# Reading a minibinder's interface with undecaprenyl-phosphate Ara4FN transferase

The starting design is an 81-residue minibinder that lays its first strand alongside a strand of its target and rests its second helix against a target helix. That target is undecaprenyl-phosphate Ara4FN transferase from Bacteroidota, possibly just one domain of it.

Target sequence: MMQISVIIPLLNERESLNELHRWIAEVMRKNAFSYEIIFIDDGSTDGSWNEIKRIAAEDNQVKGIRFLKNYGKSQALNIGFKKSKR

Starting design: MKKVYIKIVIEIEKDEESRSYRLPYYIAVYDEDGNLLEVVRMTKEEVYEFVDENLGEEERERIKKMIEELEERAKAFKFNF

This is the structural model for those sequences.
């Protein structure tokens, strides 16, 4: 079975995170995939990281990566690919 | 003989123009130890070609259905900012 990773680089998206997670997970579970969701917090200051930690505690398919400051999408994606595992 | 593991990676990113989300696609290739060897950016159509060439009928149809559902949800989901 093909493994699917969903990678979400973000900056200051606290208010959207819960719903993002819900509909992504719904689609993945409905289609019976082995999957992971990786949120990459690229230096948020709005409480996004706290929401990511809460989601990861509730869903073991979710991982979070936090940067101390904004490094940009390309660098965040590269790290996300390296942290993605089979 | 070396064995590799291939994964479909779906990015979800904001599209400021539409105020919704869009989905860039990639194929990521890993070695047996889990080291990343290669990342190839793909269009949706290229992903569909890849699964048609490499997977059985049931699995490729499930992947296509999942992608269409994700795109539909991402397009409908409007962030408020």
């Amino acid at each position: 079975m093909m493994q699917i990773s969903v990678i979400i680089p973000l900056l200051n998206e606290r208010e959207s995170l819960n719903e993002l997670h819900r509909w992504i997970a719904e689609v993945m579970r409905k289609n019976a995939f082995s999957y992971e969701i990786i949120f990459i917090d690229d230096g948020s200051t709005d409480g996004s990281w706290n929401e990511i930690k809460r989601i990861a505690a509730e869903d073991n398919q979710v991982k979070g990566i936090r940067f101390l400051k904004n490094y940009g999408k390309s660098q965040a994606l590269n790290i996300g690919f390296k942290k993605s595992k089979r | 003989m070396k064995k590799v593991y291939i994964k479909i990676v779906i990015e979800i990113e904001k599209d400021e123009e539409s105020r919704s989300y869009r989905l860039p696609y990639y194929i990521a290739v890993y070695d047996e130890d889990g080291n990343l060897l290669e990342v190839v950016r793909m269009t949706k159509e290229e992903v569909y070609e890849f699964v048609d060439e490499n997977l059985g009928e049931e699995e490729r149809e499930r992947i296509k259905k999942m992608i269409e559902e994700l795109e539909e949800r991402a397009k409908a989901f409007k962030f408020n900012f």

Binder I8, I10 and I12 form backbone hydrogen bonds with target Q3, S5 and I7. From the second helix, binder M66, L70 and A74 meet a nonpolar surface that includes target W23, V27, M28 and F33. Salt bridges join binder K7, E11, E69 and R73 to target E36, K73, K30 and E26, respectively.

All structures and binding changes here are computed, not measured in a laboratory. Each mutant is built on, and compared with, the best design so far, called the working design.

## K14R/F50M/L55I

Q: What comes of changing the end of the first strand and two sites in the first helix?

A: Computed binding stays about level. Binder R14 only grazes target E13, where K14 makes a salt bridge. M50 gives up the contact of F50 with target M2, while I55 keeps that of L55. The lost contacts seem to matter little, and the starting design stays.

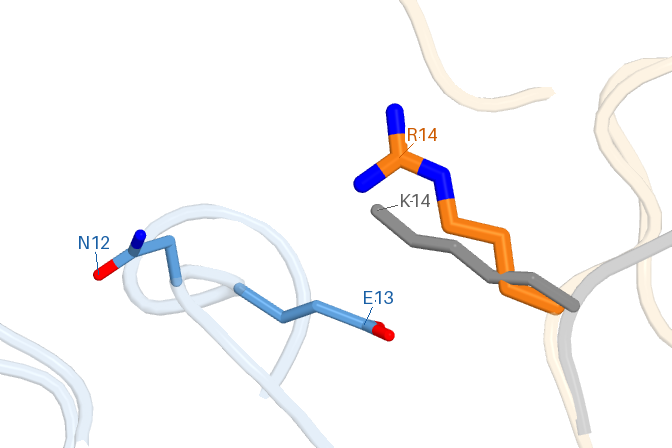
K14R near target N12 and E13, with the old side chain in gray, the new one in orange and target residues in blue. Only one of the repeated predictions is pictured each time, with dashes for its possible hydrogen bonds; a bond that most other predictions lack is treated as absent in the text.

## K7R

Q: What does a longer positive side chain do in the first strand?

A: It makes no appreciable difference to computed binding. Binder K7 has a salt bridge to target E36 and hydrogen bonds to target S5, S84 and K85. Arginine instead bonds to target Q3 and the backbone of target R86. One polar network apparently substitutes for another, and K7 is kept.

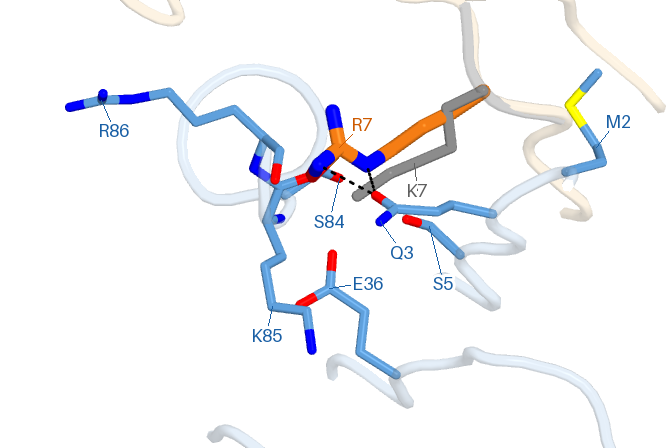
K7R among target Q3, S5, E36, S84, K85 and R86.

## K14T

Q: What if binder position 14 has no charge at all?

A: The complex is predicted to be about as stable as before. Threonine cannot form the salt bridge with target E13, and the hydrogen bond from binder Y21 to that residue also goes. These polar links look dispensable, but the change offers no gain and is set aside.

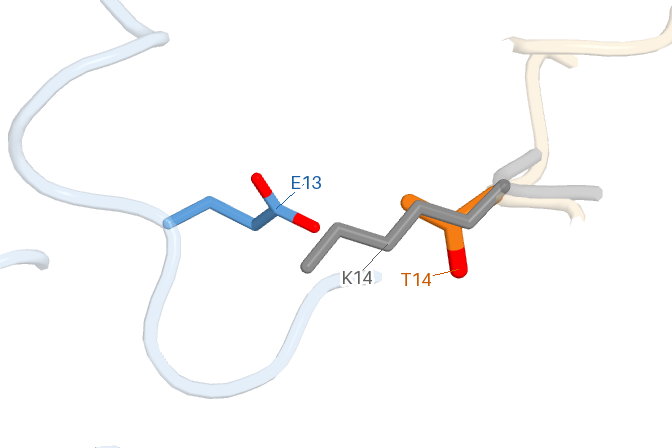
K14T beside target E13.

## I10A/K14T/R62L/E69H

Q: How does the complex respond to changes in both the first strand and the second helix?

A: Computed binding falls sharply, and the model cannot place the binder reliably. In the working design, binder I10 pairs with the target strand, R62 bonds to the backbone of target N31 and A32, and E69 forms a salt bridge with target K30. K14T is harmless alone, so suspicion falls on the other changes or the combination. None is kept.

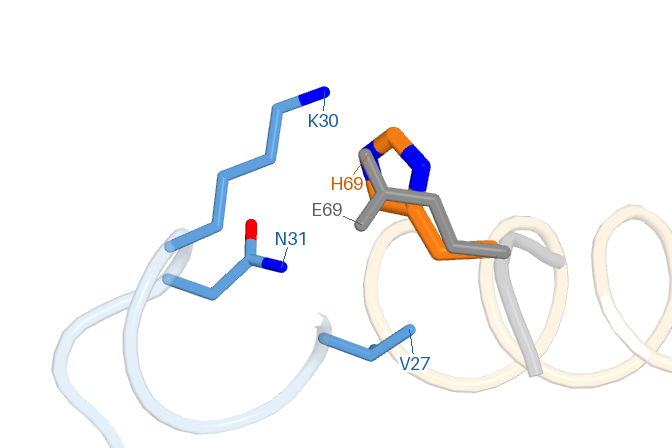
E69H with target V27, K30 and N31.

## I8W

Q: What happens with tryptophan in the paired strand?

A: It is predicted to destabilize the complex. Binder I8 touches target M2 and I4 and makes backbone bonds with target Q3 and S5. W8 retains M2 and S5 but loses I4 and Q3. The broad ring probably fits poorly enough to loosen this end of the pairing, so I8 remains.

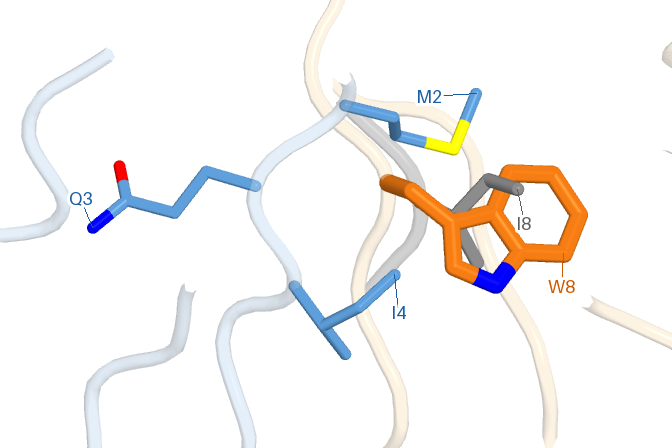
I8W next to target M2, Q3 and I4.

## F81Y

Q: Does a hydroxyl on the binder's last residue matter?

A: Computed binding hardly moves. Neither phenylalanine nor tyrosine makes lasting contact with the target from here, so the hydroxyl has no evident partner. The working design is unchanged.

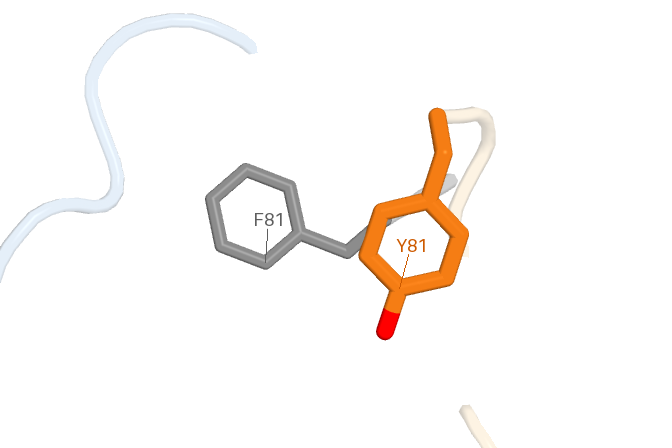
F81Y, with the old binder laid onto the new pose and no target residue near enough to draw.

## V9Y/Y26V/M66L/A74G

Q: What follows from resizing several nonpolar contacts at once?

A: The complex is predicted to be much less stable, with no dependable arrangement of the chains. Before the changes, binder V9 and Y26 both touch target F81, M66 sits among target I4, M28, N31 and F33, and A74 meets target W23. Tyrosine may crowd the strand and glycine may weaken the helix, but the effects cannot be separated. The mutant is dropped.

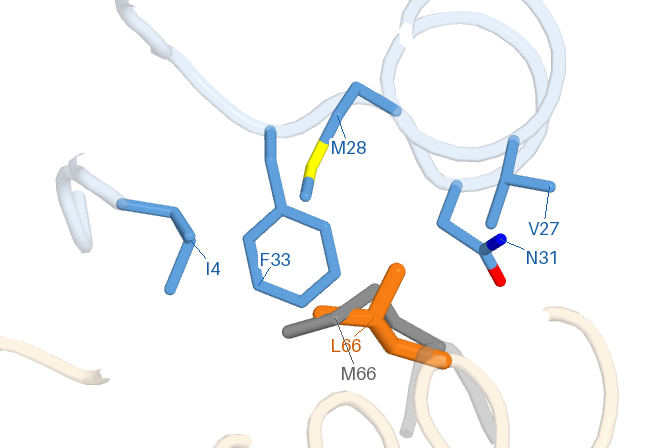
M66L amid target I4, V27, M28, N31 and F33.

## I8V/I10S/E59Y/M66Y

Q: What about smaller side chains on the strand and aromatic ones on the helix?

A: Computed binding goes down a long way. Binder V8 and S10 preserve the backbone bonds, but V8 no longer reaches target M2 or I4. Y59 lacks the hydrogen bond of E59 to target M2, while Y66 trades target N31 for V27. Strand pairing alone seems insufficient without suitable side chains around it, and the changes are discarded.

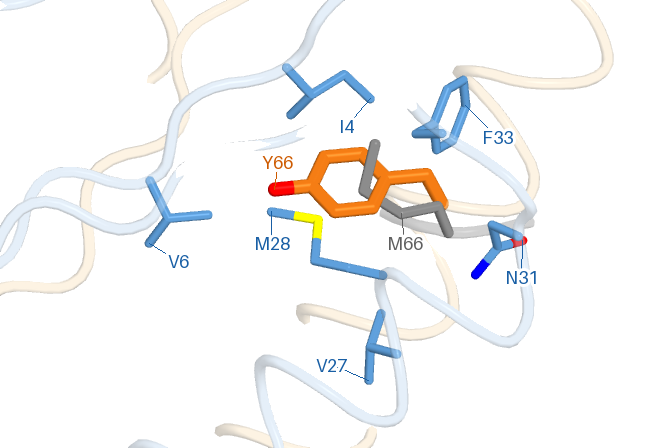
M66Y with target I4, V6, V27, M28, N31 and F33.

## I12V/R62E/F79P

Q: What results from a trimmed strand residue, a reversed charge and a proline in the tail?

A: Computed binding goes up. Binder V12 keeps the backbone bond to target I7 and the contact with target I24, exchanging target V6 and W23 for target I8. E62 loses the hydrogen bonds of R62, and P79, like F79, only brushes target S16. Binder I10 and I63 now reach target I4, so the chains may seat together better, though no single change can be credited. This becomes the working design.

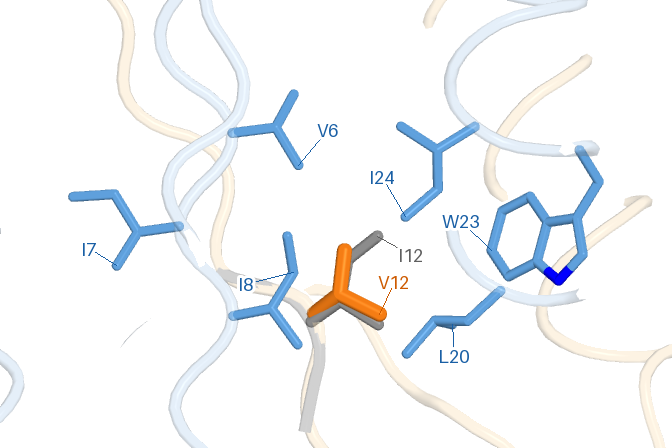
I12V among target V6, I7, I8, L20, W23 and I24.

## I10L/E13Y/G34P/E69H

Q: How does the binder fare with two glutamates replaced, along with a strand isoleucine and a loop glycine?

A: These changes are predicted to destabilize the complex. Binder Y13 and H69 lose the salt bridges to target K73 and K30, and P34 stays at the fringe. L10 adds a contact with target V6, but binder I8 loses its hold on target Q3 and I4. Either the missing charge pairs or the looser strand could be responsible. Nothing carries forward.

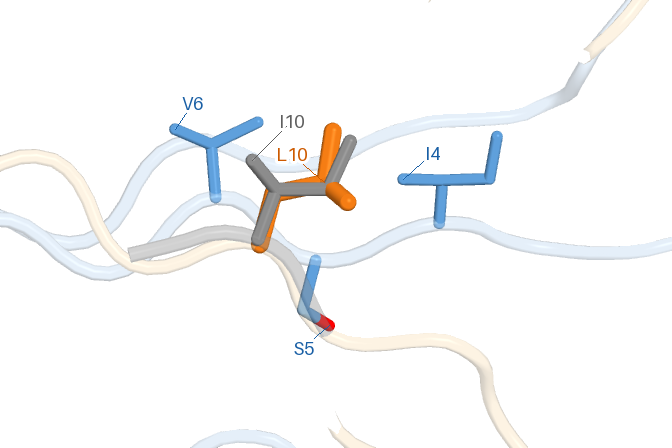
I10L beside target I4, S5 and V6.

## Y25L

Q: What does leucine do in place of a tyrosine in the third strand?

A: Predicted stability is essentially unchanged. Neither residue at binder position 25 engages the target consistently, which may explain the indifference. Y25 stays.

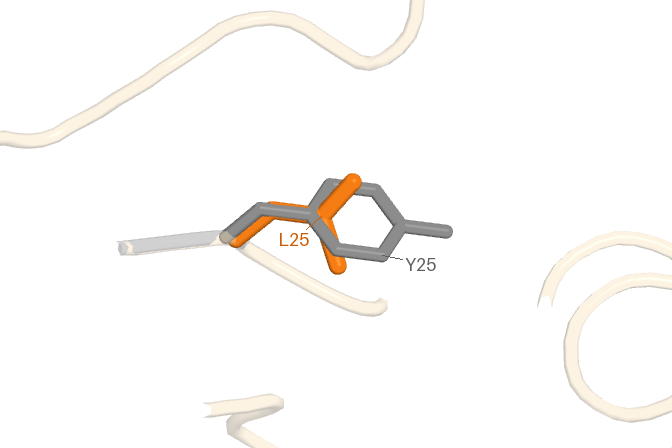
Y25L, with no target residue close enough to be drawn.

## I8L/V51L/E62A

Q: What is the effect of two leucines and an alanine facing the region around target M2 and F33?

A: Computed binding holds roughly steady. Binder L8 reproduces the contacts of I8 with target M2 and I4, along with its backbone bonds. L51 just skims target M2, and A62 rests against target F33. Leucine appears to suit position 8 in a way tryptophan does not, but the mutant is not adopted.

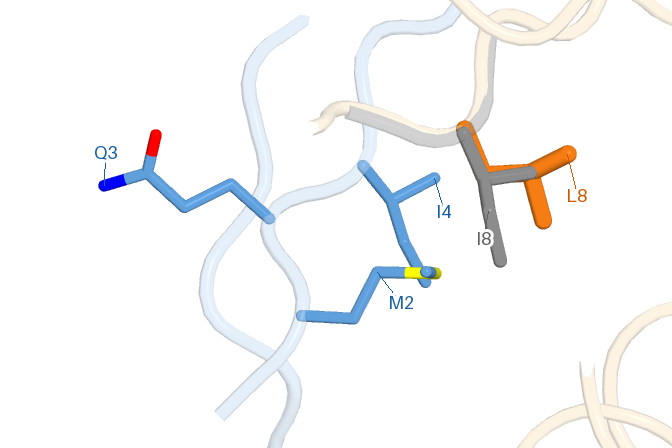
I8L by target M2, Q3 and I4.

## G34L/M66R/L70Y/N80P

Q: What happens with arginine and tyrosine in the second helix, plus two loop changes?

A: The predicted destabilization is severe, and the binder's position becomes uncertain. Binder G34 and N80 make only glancing contacts in the working design, whereas M66 and L70 cover target I4, W23, V27, M28 and F33. A charge and a larger ring plausibly clash with that greasy surface, though neither is tested alone. The working design stands.

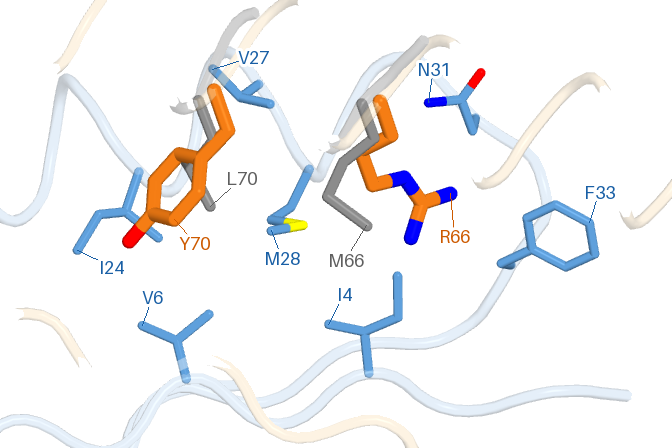
M66R and L70Y with target I4, V6, I24, V27, M28, N31 and F33.

## I8G/I10T/E69Y

Q: How do glycine and threonine on the strand combine with tyrosine on the helix?

A: Computed binding drops steeply, leaving no trustworthy model of the complex. The changes remove the isoleucines at binder positions 8 and 10, both of which touch target I4, and the glutamate that pairs with target K30. Glycine is also a poor strand former, which may add to the cost. The mutant is abandoned.

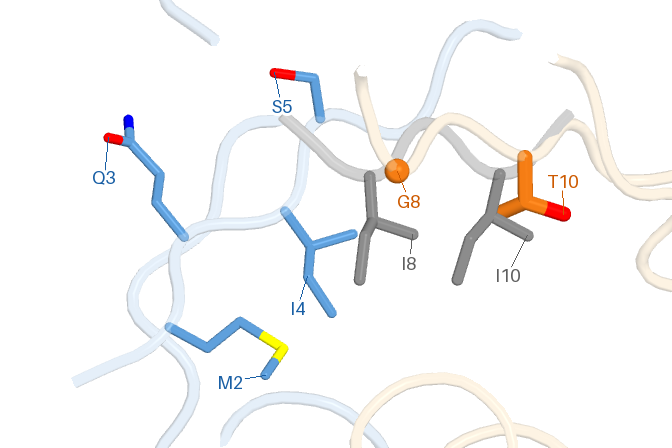
I8G and I10T along target M2, Q3, I4 and S5.

## E11I

Q: What if a salt-bridging glutamate becomes isoleucine?

A: The change is predicted to stabilize the complex. Binder E11 pairs with target K73 but also lies against nonpolar target P9 and L77. Isoleucine keeps those nonpolar contacts and adds target I7, while binder E13 settles against target P9 and K73. The site apparently prefers a hydrophobic side chain, and isoleucine's branched shape also favors strands. E11I joins the working design.

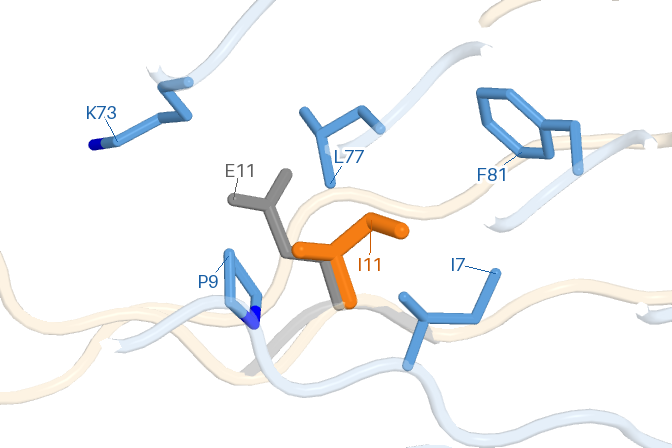
E11I surrounded by target I7, P9, K73, L77 and F81.

## V12S/G34Q/I63Y/M66S

Q: What do two serines, a glutamine and a tyrosine bring?

A: Computed binding goes far down, and no placement of the binder is convincing. In the working design, binder V12 meets target I24, I63 meets target F33, and M66 meets target I4, M28 and N31; G34 has no regular partner. Small polar serines would probably leave hydrophobic surface poorly covered, although tyrosine's bulk could also contribute. These changes are left behind.

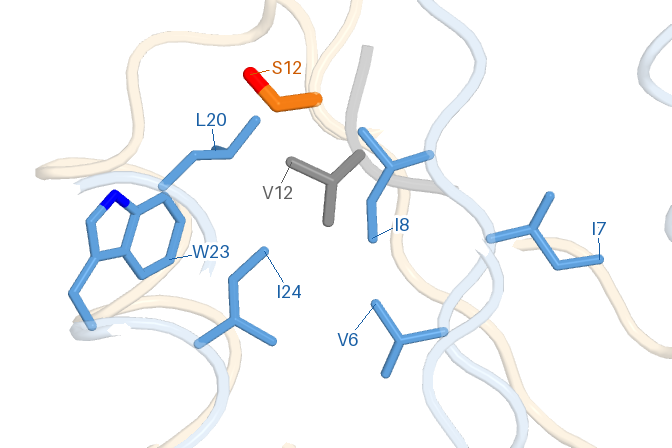
V12S near target V6, I7, I8, L20, W23 and I24, with the mutant laid onto the earlier design's pose.

## I6P/I8L/K14R/A28E

Q: What comes of reworking the first strand while adding a glutamate to the third?

A: Computed binding rises. Binder P6 sits against target M2, which I6 only grazes, and L8 touches both target M2 and I4. E28 gains a hydrogen bond to target S84, while R14 gives up the salt bridge to target E13. I8L and K14R each appeared in an earlier neutral mutant, which hints at P6 or E28 without isolating either. All four enter the working design.

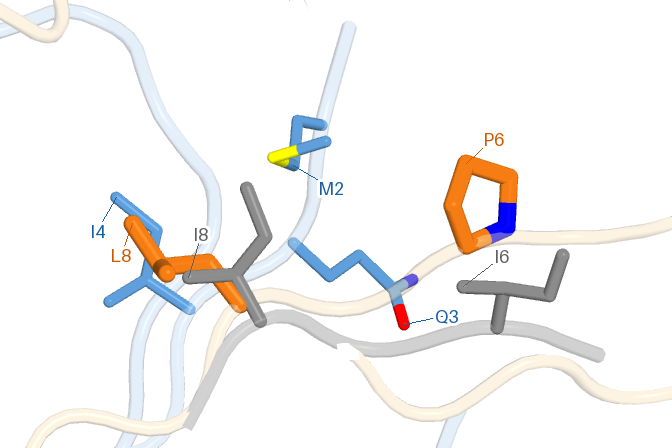
I8L and I6P against target M2, Q3 and I4.

## E28M/F50I/V51L/R73L

Q: What if two charged residues turn nonpolar while the first helix is altered?

A: Computed binding goes down. Binder M28 touches target F81 and S84 but loses the hydrogen bond. L73 keeps target W23 without the salt bridge to target E26. Both I50 and P6 are out of contact with target M2, and L51 scarcely reaches it. Several losses could share the blame, and the working design is retained.

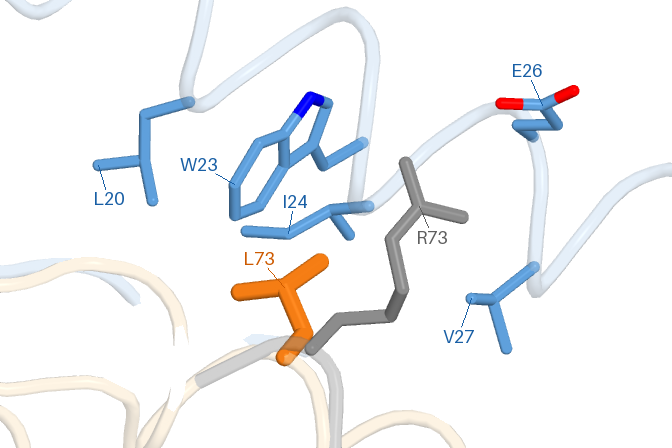
R73L with target L20, W23, I24, E26 and V27.

## R22H/E28N/E62D

Q: What happens when three charged side chains are swapped for shorter polar or acidic ones?

A: The mutant is predicted to destabilize the complex. Binder H22 removes a positive charge near target K73, which might be expected to help, and D62 still touches target F33. However, N28 lies against target F81 with no hydrogen bond to target S84, and binder P6 again loses target M2. Those losses offer a possible explanation, and the changes are not kept.

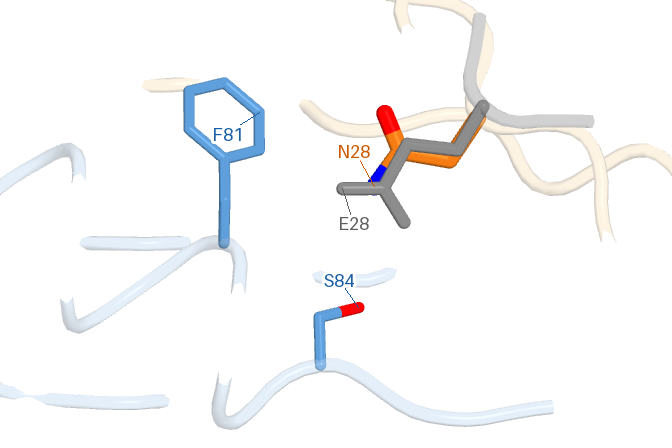
E28N beside target F81 and S84.

## What the target wants from a binder

The best design overall carries I6P/I8L/E11I/I12V/K14R/A28E/R62E/F79P. Its computed binding is far above that of the starting design, and its interface is predicted with confidence.

Final design: MKKVYPKLVIIVERDEESRSYRLPYYIEVYDEDGNLLEVVRMTKEEVYEFVDENLGEEEREEIKKMIEELEERAKAFKPNF

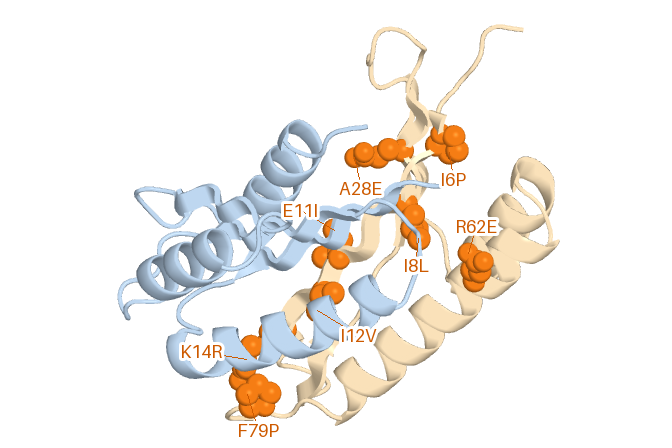
The whole final complex, with the target in pale blue, the binder in pale orange and side chains that differ from the start as orange spheres.

The predictions favor a binder strand paired with target Q3, S5 and I7 and lined with aliphatic side chains. That means leucine or isoleucine at binder position 8, isoleucine at 10, and valine at 9 and 12. The clearest preference is for isoleucine over glutamate at binder position 11, facing target I7, P9 and L77.

They also favor keeping the helix's nonpolar face, with binder I63, M66, L70 and A74, joined by F77 in the tail, covering the surface from target F33 to W23. At the margins, the best design has glutamates at binder positions 13, 28 and 69 for target K73, S84 and K30, and arginine at 73 for target E26. Support for these helix and margin residues comes only from mutants with several changes. Binder positions 7, 14, 25 and 81 tolerate the substitutions tried.

The predictions argue against tryptophan at binder position 8 and, less directly, against stripping nonpolar bulk from the paired strand or putting charged, small polar or aromatic residues in place of binder M66.